# Editing a minibinder against an MmcQ-like protein

The target is an MmcQ-like protein from Leuconostoc.

Target sequence: MVNQTVTKRIKHFQDFGNSLAHAKAYFRDDWKIIYFDLSGKMFGLLSPTASETSIITLKGDPESNVALREIYSDITAGYYANKKHWNTIKLSTSELSDQEIEKMITHSYKLVYENLPLYVRKAFAASD

Starting binder sequence: SEEEEEAEEALMEAHYRIKAIPMSAVEIIADGKNAEEKLEALREKLDEILEELEELVRNNDAYDPKAYQKVRDLLESVREFVEELLEEVRQ

The two are predicted to dock like this:
């Protein structure tokens, strides 16, 4: 039940992360987690195996992050209660659709992209 | 702030690096090959993470002290676990 839905989501969100321009989503054995990488910068972390505790953690604007935690019981600050720039989403959630989570992945990617050095962003734009 | 964001990210990264080590240590024991050397390498990794955490607090005034302490406590617990496994392997 939970295992099957979460298993499909793990594969789907990893594939989605890999589909974003210049991004890679790969298992980091040294962290035991799927790492969403843009030019060496983290924009997401994804549980590699399906369980009740499987999560995806994504960067967001601090005010938006707080608002989302108030709306959705399945969104928390995760390990640290005072975390401002990252939200943690339970992968077994029925409160959020895959499309809503994809939008959050894309937003996290954009936040990290916008903070890359200008020469990197120009190189990416040129190769697009 | 940028300094706050950097500290939060560094603590998050340290947390995941430390959290992964108990599973890696168990895998090392189960494999059995060069277990002492590989466990010593994990201990060295924990020492590297500790130095990085100490440098963070020296160079960043915006970190969350409660989050820092939780990461330090986890590091100490994991280090003790690795030390116990090293003692067992060396016997």
């Amino acid at each position: 039940m939970v295992n099957q839905t979460v298993t499909k989501r793990i594969k789907h969100f990893q594939d989605f992360g890999n589909s974003l321009a210049h991004a890679k989503a790969y298992f980091r054995d040294d962290w035991k987690i799927i790492y969403f990488d843009l030019s060496g910068k983290m924009f997401g972390l994804l549980s590699p195996t399906a369980s009740e505790t499987s999560i995806i953690t994504l960067k967001g604007d601090p005010e938006s992050n707080v608002a989302l935690r108030e709306i959705y019981s399945d969104i928390t600050a995760g390990y640290y209660a005072n975390k401002k720039h990252w939200n943690t989403i339970k992968l077994s959630t029925s409160e959020l659709s895959d499309q809503e989570i994809e939008k959050m992945i894309t937003h996290s990617y954009k936040l990290v992209y916008e903070n890359l050095p200008l020469y990197v962003r120009k190189a990416f734009a040129a190769s697009d | 702030s940028e300094e706050e964001e950097e500290a939060e990210e560094a603590l998050m990264e340290a947390h995941y690096r430390i959290k992964a080590i108990p599973m890696s240590a168990v895998e090392i024991i189960a494999d059995g090959k060069n277990a002492e050397e590989k466990l010593e390498a994990l201990r060295e990794k924990l020492d590297e993470i500790l130095e990085e955490l100490e440098e963070l607090v020296r160079n960043n005034d915006a970190y969350d002290p409660k989050a820092y302490q939780k990461v330090r406590d986890l590091l100490e617990s994991v280090r003790e676990f690795v030390e116990e496994l090293l003692e067992e392997v060396r016997q």

Every structure here, and every gain, loss or tie in binding, is a computational estimate rather than a measurement.

## E5D and E9D

What is the expected effect of E5D and E9D on binding? They are expected to diminish it sharply relative to the incumbent, the best design so far, which here is the starting binder.

Both glutamates sit early in the binder's first helix. E5 forms a salt bridge with target K59 and rests against target H85, while E9 pairs with target K41 and lies on target M42. The variant has no reliable bound pose. Aspartate keeps the charge but is a carbon shorter and less suited to helices, so reach or helix stability may suffer.

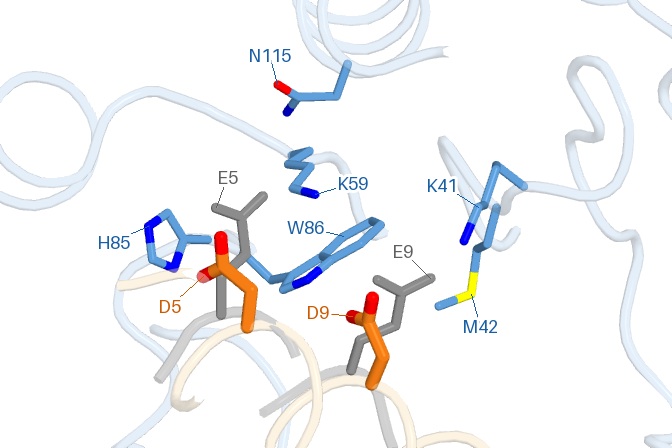
E5D and E9D near target K41, M42, K59 and H85, with old side chains in gray, new ones in orange and target residues in blue. Each close-up shows one of several predicted models, with close polar atoms joined by dashes; some don't hold up in repeat predictions, and the text doesn't count them.

## E13Y and D64E

Is the E13Y and D64E variant predicted to be a poorer binder than the incumbent? Yes, a much poorer one.

Binder E13, in the first helix, lies against target W31, and binder D64, in a loop, only grazes target N82. No dependable pose emerges for the variant. A tyrosine ring might crowd the tryptophan, but the longer acid in the loop could also contribute.

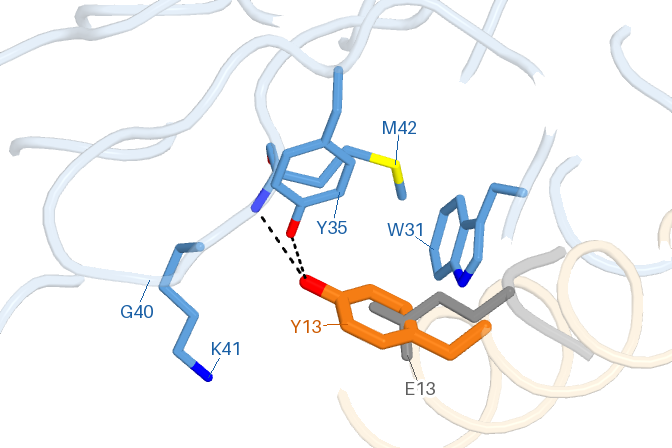
E13Y beside target W31, K41 and M42.

## E9Y and A67W

Do E9Y and A67W leave predicted binding intact? No, they impair it severely.

Tyrosine removes the charge that binder E9 offers target K41. In the third helix, tryptophan replaces the small A67, which sits against target Y80. The variant's placement is uncertain, and either a lost salt bridge or excess bulk could be responsible.

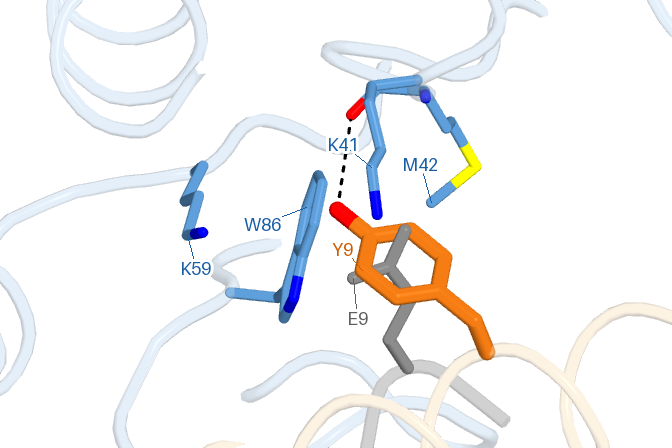
E9Y with target K41, M42, K59 and W86.

## E8R and R17H

Is this binder improved by E8R and R17H? It appears not; predicted binding worsens greatly.

Binder E8 nestles against the target loop from K83 to H85, hydrogen bonding to the backbone of K84 and H85 and to the H85 side chain. Farther along the first helix, binder R17 lies on target W31. The variant finds no convincing pose. Arginine cannot accept hydrogen bonds as glutamate does, and it brings positive charge to a lysine-rich loop. That makes E8R a plausible cause, though histidine's shorter reach may matter too.

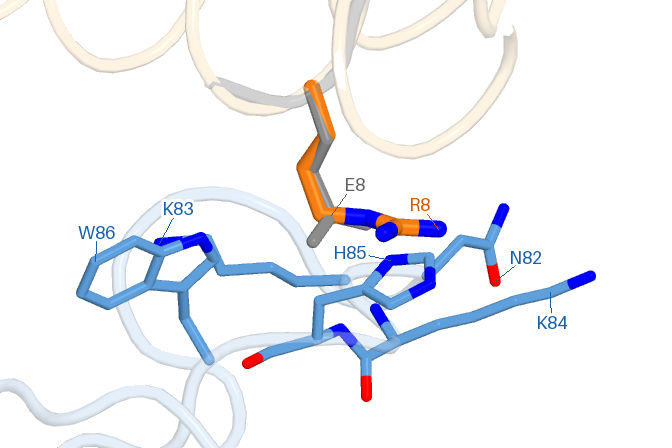
E8R near target K83, K84 and H85, with the variant laid onto the earlier design's pose.

## M12F and A67F

What should M12F and A67F do to binding? They are expected to weaken it greatly.

Binder M12 fits against a hydrophobic patch formed by target M42, L45 and W86, and binder A67 meets target Y80. With phenylalanine at both positions, the complex cannot be modelled with confidence. A rigid ring may fit poorly where flexible methionine or tiny alanine sits, although the two effects cannot be separated.

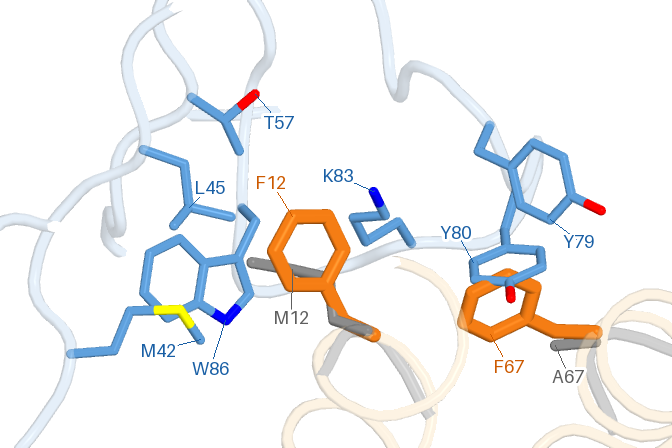
M12F and A67F among target M42, L45, Y80 and W86, with the variant laid onto the earlier design's pose.

## E5R and H15Q

Does the E5R and H15Q variant bind less well than the incumbent in the predictions? Yes, far less well.

E5R puts a positive charge where the binder had a salt bridge to target K59. H15Q, midway along the first helix, removes the ring that lies on target Y79. No trustworthy pose results, so charge repulsion and lost ring packing both remain possible explanations.

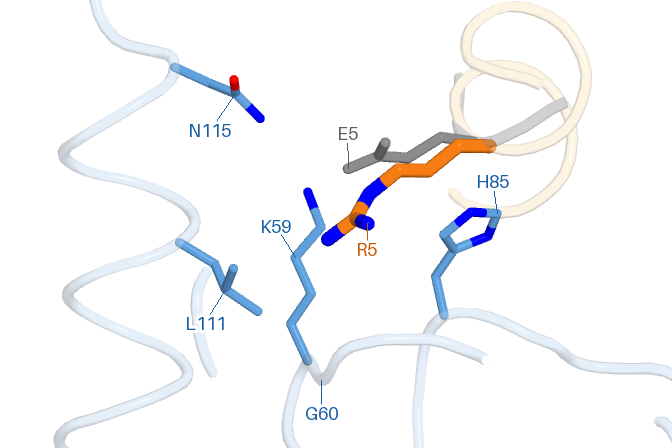
E5R near target K59 and H85, with the variant superimposed on the earlier design's pose.

## A20L and A67V

Does predicted binding survive A20L and A67V? No, it falls steeply.

Binder A20 sits against target W31 and K32, and binder A67 against target Y80. Both edits add hydrophobic bulk, and the variant has no well-defined pose. These alanines may mark places where the helices approach too closely for anything larger.

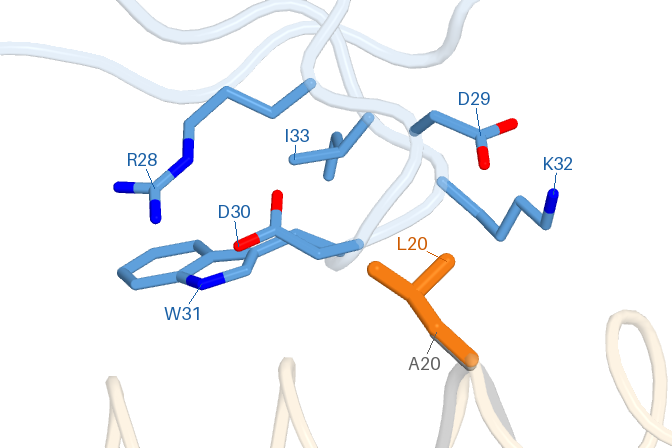
A20L beside target W31, K32 and I33, with the variant laid onto the earlier design's pose.

## M23I and V71F

Do M23I and V71F improve this binder? It appears so: predicted binding is better, and this design becomes the incumbent.

Late in the first helix, I23 leans on target K32 just as methionine did. In the third helix, V71 touched only target Y80, whereas F71 also reaches target Y79. A ring that extends to Y79 is an appealing explanation, but neither edit is tested alone.

Elsewhere, binder E9 gains a salt bridge to target K59 and contact with target W86, and binder L11 meets target Y80. Binder E4 stops packing against target K84.

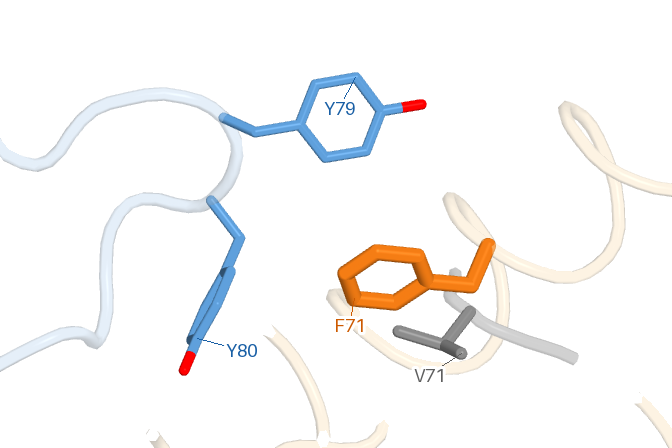
V71F with target Y79 and Y80.

## E8N and A67V

How are E8N and A67V expected to affect binding? They should diminish it drastically compared with the new incumbent.

Asparagine is neutral and shorter than binder E8, so it may fail to sustain the hydrogen bonds to target K84 and H85. Valine again enlarges binder A67 beside target Y80. The variant cannot be placed reliably, and since A67V has already appeared in a poor design, E8N cannot take the blame alone.

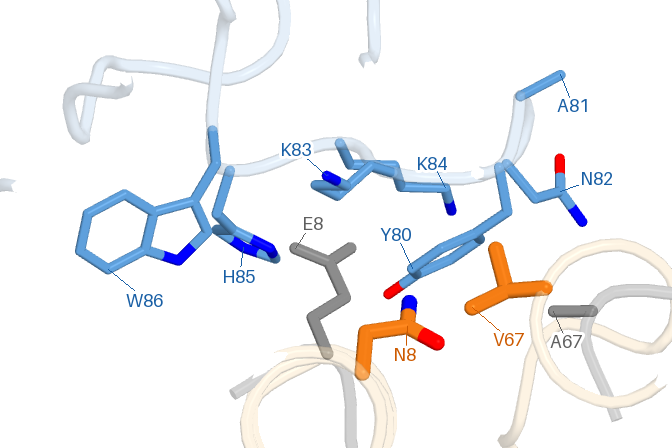
E8N and A67V near target Y80, K83, K84 and H85, with the variant laid onto the earlier design's pose.

## L11G and K70L

Is the L11G and K70L variant a poorer predicted binder than the incumbent? No, it is a better one, and it becomes the incumbent, carrying M23I and V71F along.

Binder L11, in the first helix, rested on target Y80, which glycine hardly reaches. Binder K70, in the third helix, lay against target Y79 and hydrogen bonded to its backbone, while leucine only brushes Y79 and Y80. Binder E5 and E8 also lose packing against target K59 and K84, respectively. The contacts do not explain the gain.

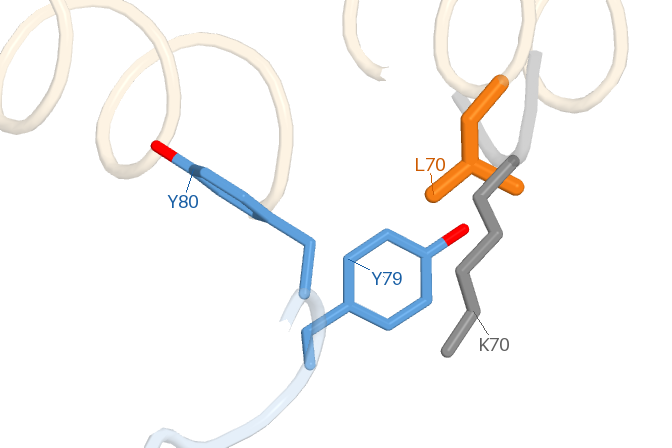
K70L beside target Y79 and Y80.

## H15Y and Q69R

Do H15Y and Q69R leave modelled binding intact? Yes, essentially untouched, so the incumbent stays.

Binder Y15 lies on target Y79 as histidine did, suggesting that either ring serves. Position 69, in the binder's third helix, makes no lasting target contact as glutamine or arginine. A new backbone hydrogen bond between binder M12 and target Y80 brings no evident advantage.

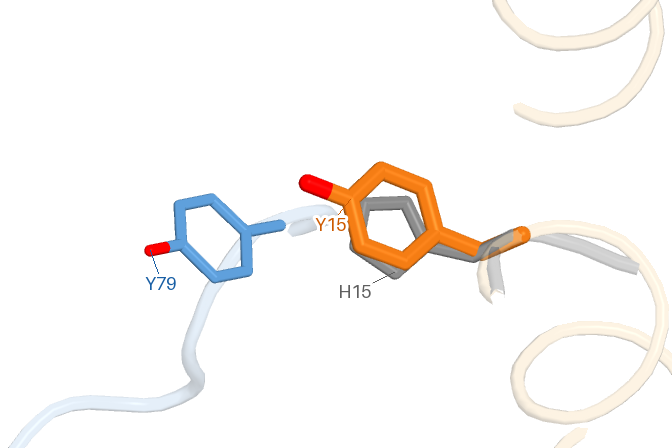
H15Y with target Y79.

## E8Y and M12Y

Is the binder improved by E8Y and M12Y? Apparently not; predicted binding is far worse.

In the incumbent, binder E8 hydrogen bonds to target K84 and H85, and binder M12 fits among target M42, K83 and W86. With tyrosines at both positions, no pose is convincing. The rings may be too bulky for these neighboring sites, and the acid facing the target loop is gone.

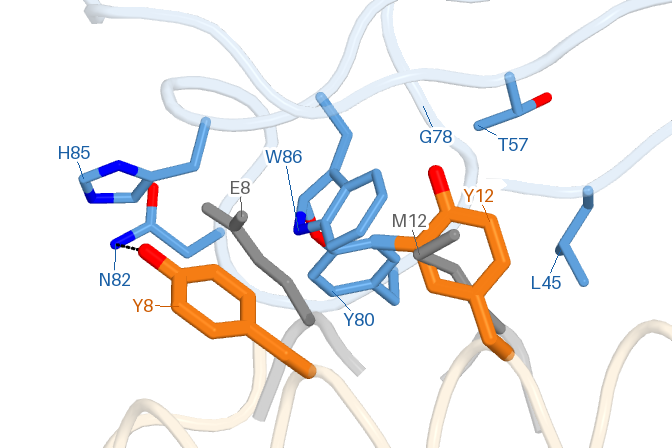
E8Y and M12Y among target L45, Y80, H85 and W86.

## E9D and E13N

What effect on binding is expected from E9D and E13N? They are expected to diminish it, so neither is kept.

Binder E9 lies against target M42 and W86 and pairs with target K59. D9 loses the salt bridge and scarcely touches the other two, while binder N13 maintains glutamate's contact with target W31. The contacts therefore point to lost reach at position 9, without clearing E13N.

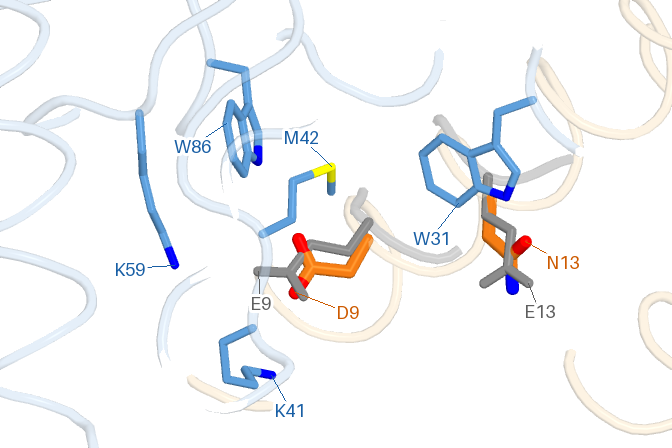
E9D and E13N with target W31, M42, K59 and W86.

## E13Y and A20F

Is the E13Y and A20F variant predicted to bind more poorly than the incumbent? Yes, by a wide margin.

Binder E13 and A20 both touch target W31, and A20 also meets target K32. Aromatic replacements might seem natural partners for tryptophan, yet no credible pose emerges. With binder Y16 and R17 already against W31, there may be no room for more rings.

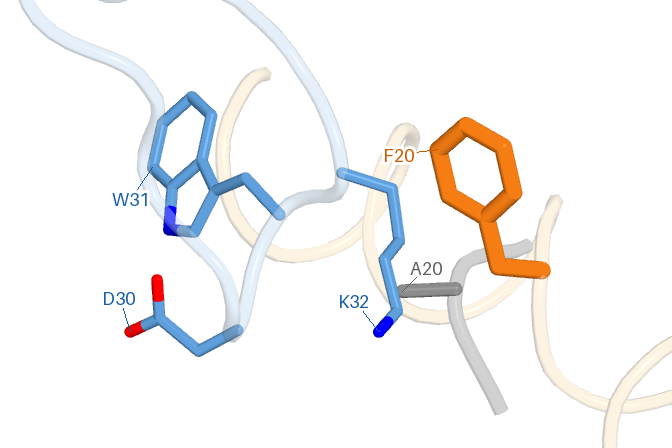
A20F near target D30, W31 and K32.

## E8Y and E9D

Is predicted binding preserved with E8Y and E9D? No, it is badly impaired.

The binder shifts on the target. Y8 gives up glutamate's hydrogen bonds to target K84 and H85 and settles against target Y79, N82 and W86. D9 loses the pairing with target K59 and only skims target K41.

Binder E4 loses its salt bridge to target K84, and binder E5 and M12 leave target H85 and K83, respectively. M12 now touches target Y79, while binder E13 pairs with target R28 but approaches the like-charged target D30. The rearrangement suggests that the original glutamates help hold the helix in register.

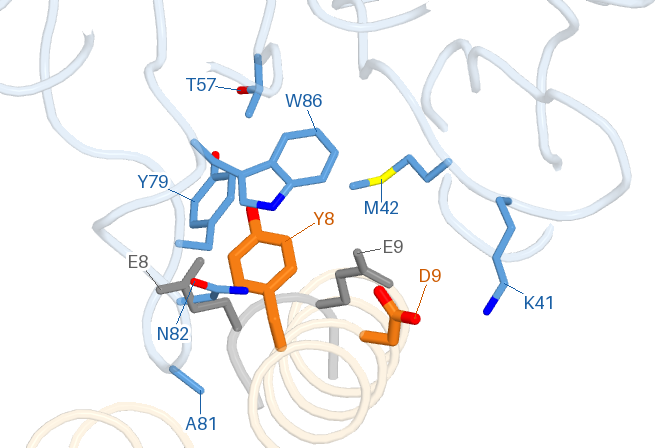
E8Y and E9D with target K41, Y79, N82 and W86.

## S24G and F71H

Do S24G and F71H make this a better binder? It appears not; predicted binding is about the same, and the incumbent remains.

Binder position 24, in the first helix, just grazes target K32 as either serine or glycine. H71 keeps phenylalanine's contact with target Y79 but loses Y80. Meanwhile, binder G11 and M12 gain backbone hydrogen bonds with target Y79, and binder D64 meets target Y80. These may compensate, or a ring against Y79 may be enough.

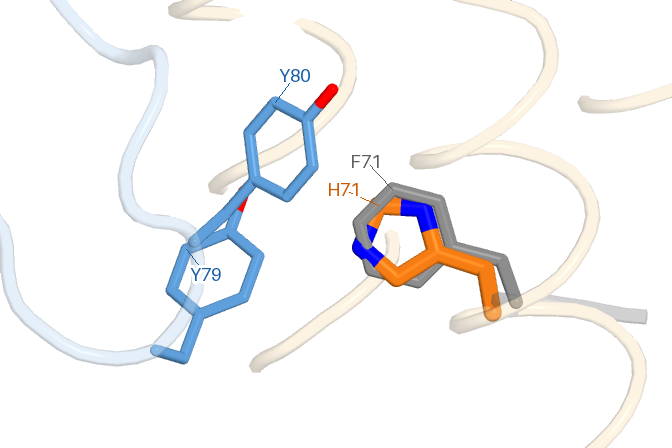
F71H beside target Y79 and Y80.

## The best design

The best design carries L11G, M23I, K70L and V71F. It is predicted to bind far better than the starting binder, with a confidently modelled interface.

Final binder sequence: SEEEEEAEEAGMEAHYRIKAIPISAVEIIADGKNAEEKLEALREKLDEILEELEELVRNNDAYDPKAYQLFRDLLESVREFVEELLEEVRQ

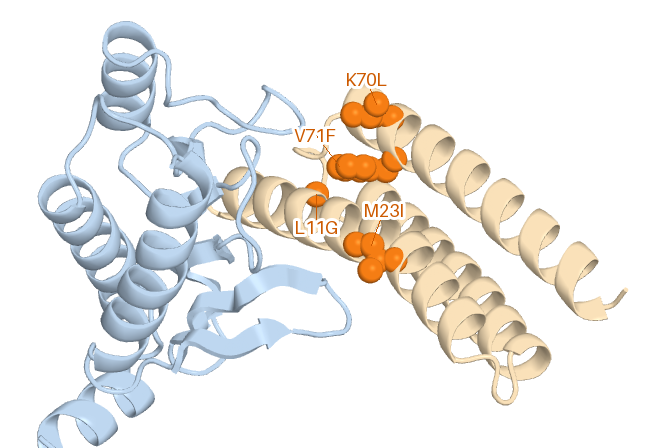
The final complex, with the target in pale blue, the binder in pale orange and side chains that differ from the start as orange spheres.

## What this target wants

The predictions favor full-length glutamates early in the binder's first helix. E4 pairs with target K84, E5 and E9 pair with target K59, and E8 hydrogen bonds to the target loop at K84 and H85. Every design that changes E5, E8 or E9 fares worse, even when aspartate preserves the charge.

Along the same helix, they favor flexible M12 against target M42 and W86, and a ring at position 15 against target Y79. Binder E13, R17 and small A20 meet target W31, and I23 and E27 meet target K32. Binder Y16 covers target W31, I33 and L45, though it is never varied.

From the third helix, the predictions favor a ring at position 71 reaching target Y79, with phenylalanine or histidine both appearing acceptable. Binder G11 and L70 are favored as a pair despite making little contact, and loop residue D64 hydrogen bonds to target N82.

They disfavor positive charge at binder positions 5 and 8, aromatic rings at 8, 9, 12 and 13, and anything larger than alanine at 20 or 67. Because every edit comes with a partner, these are patterns across designs rather than verdicts on single residues.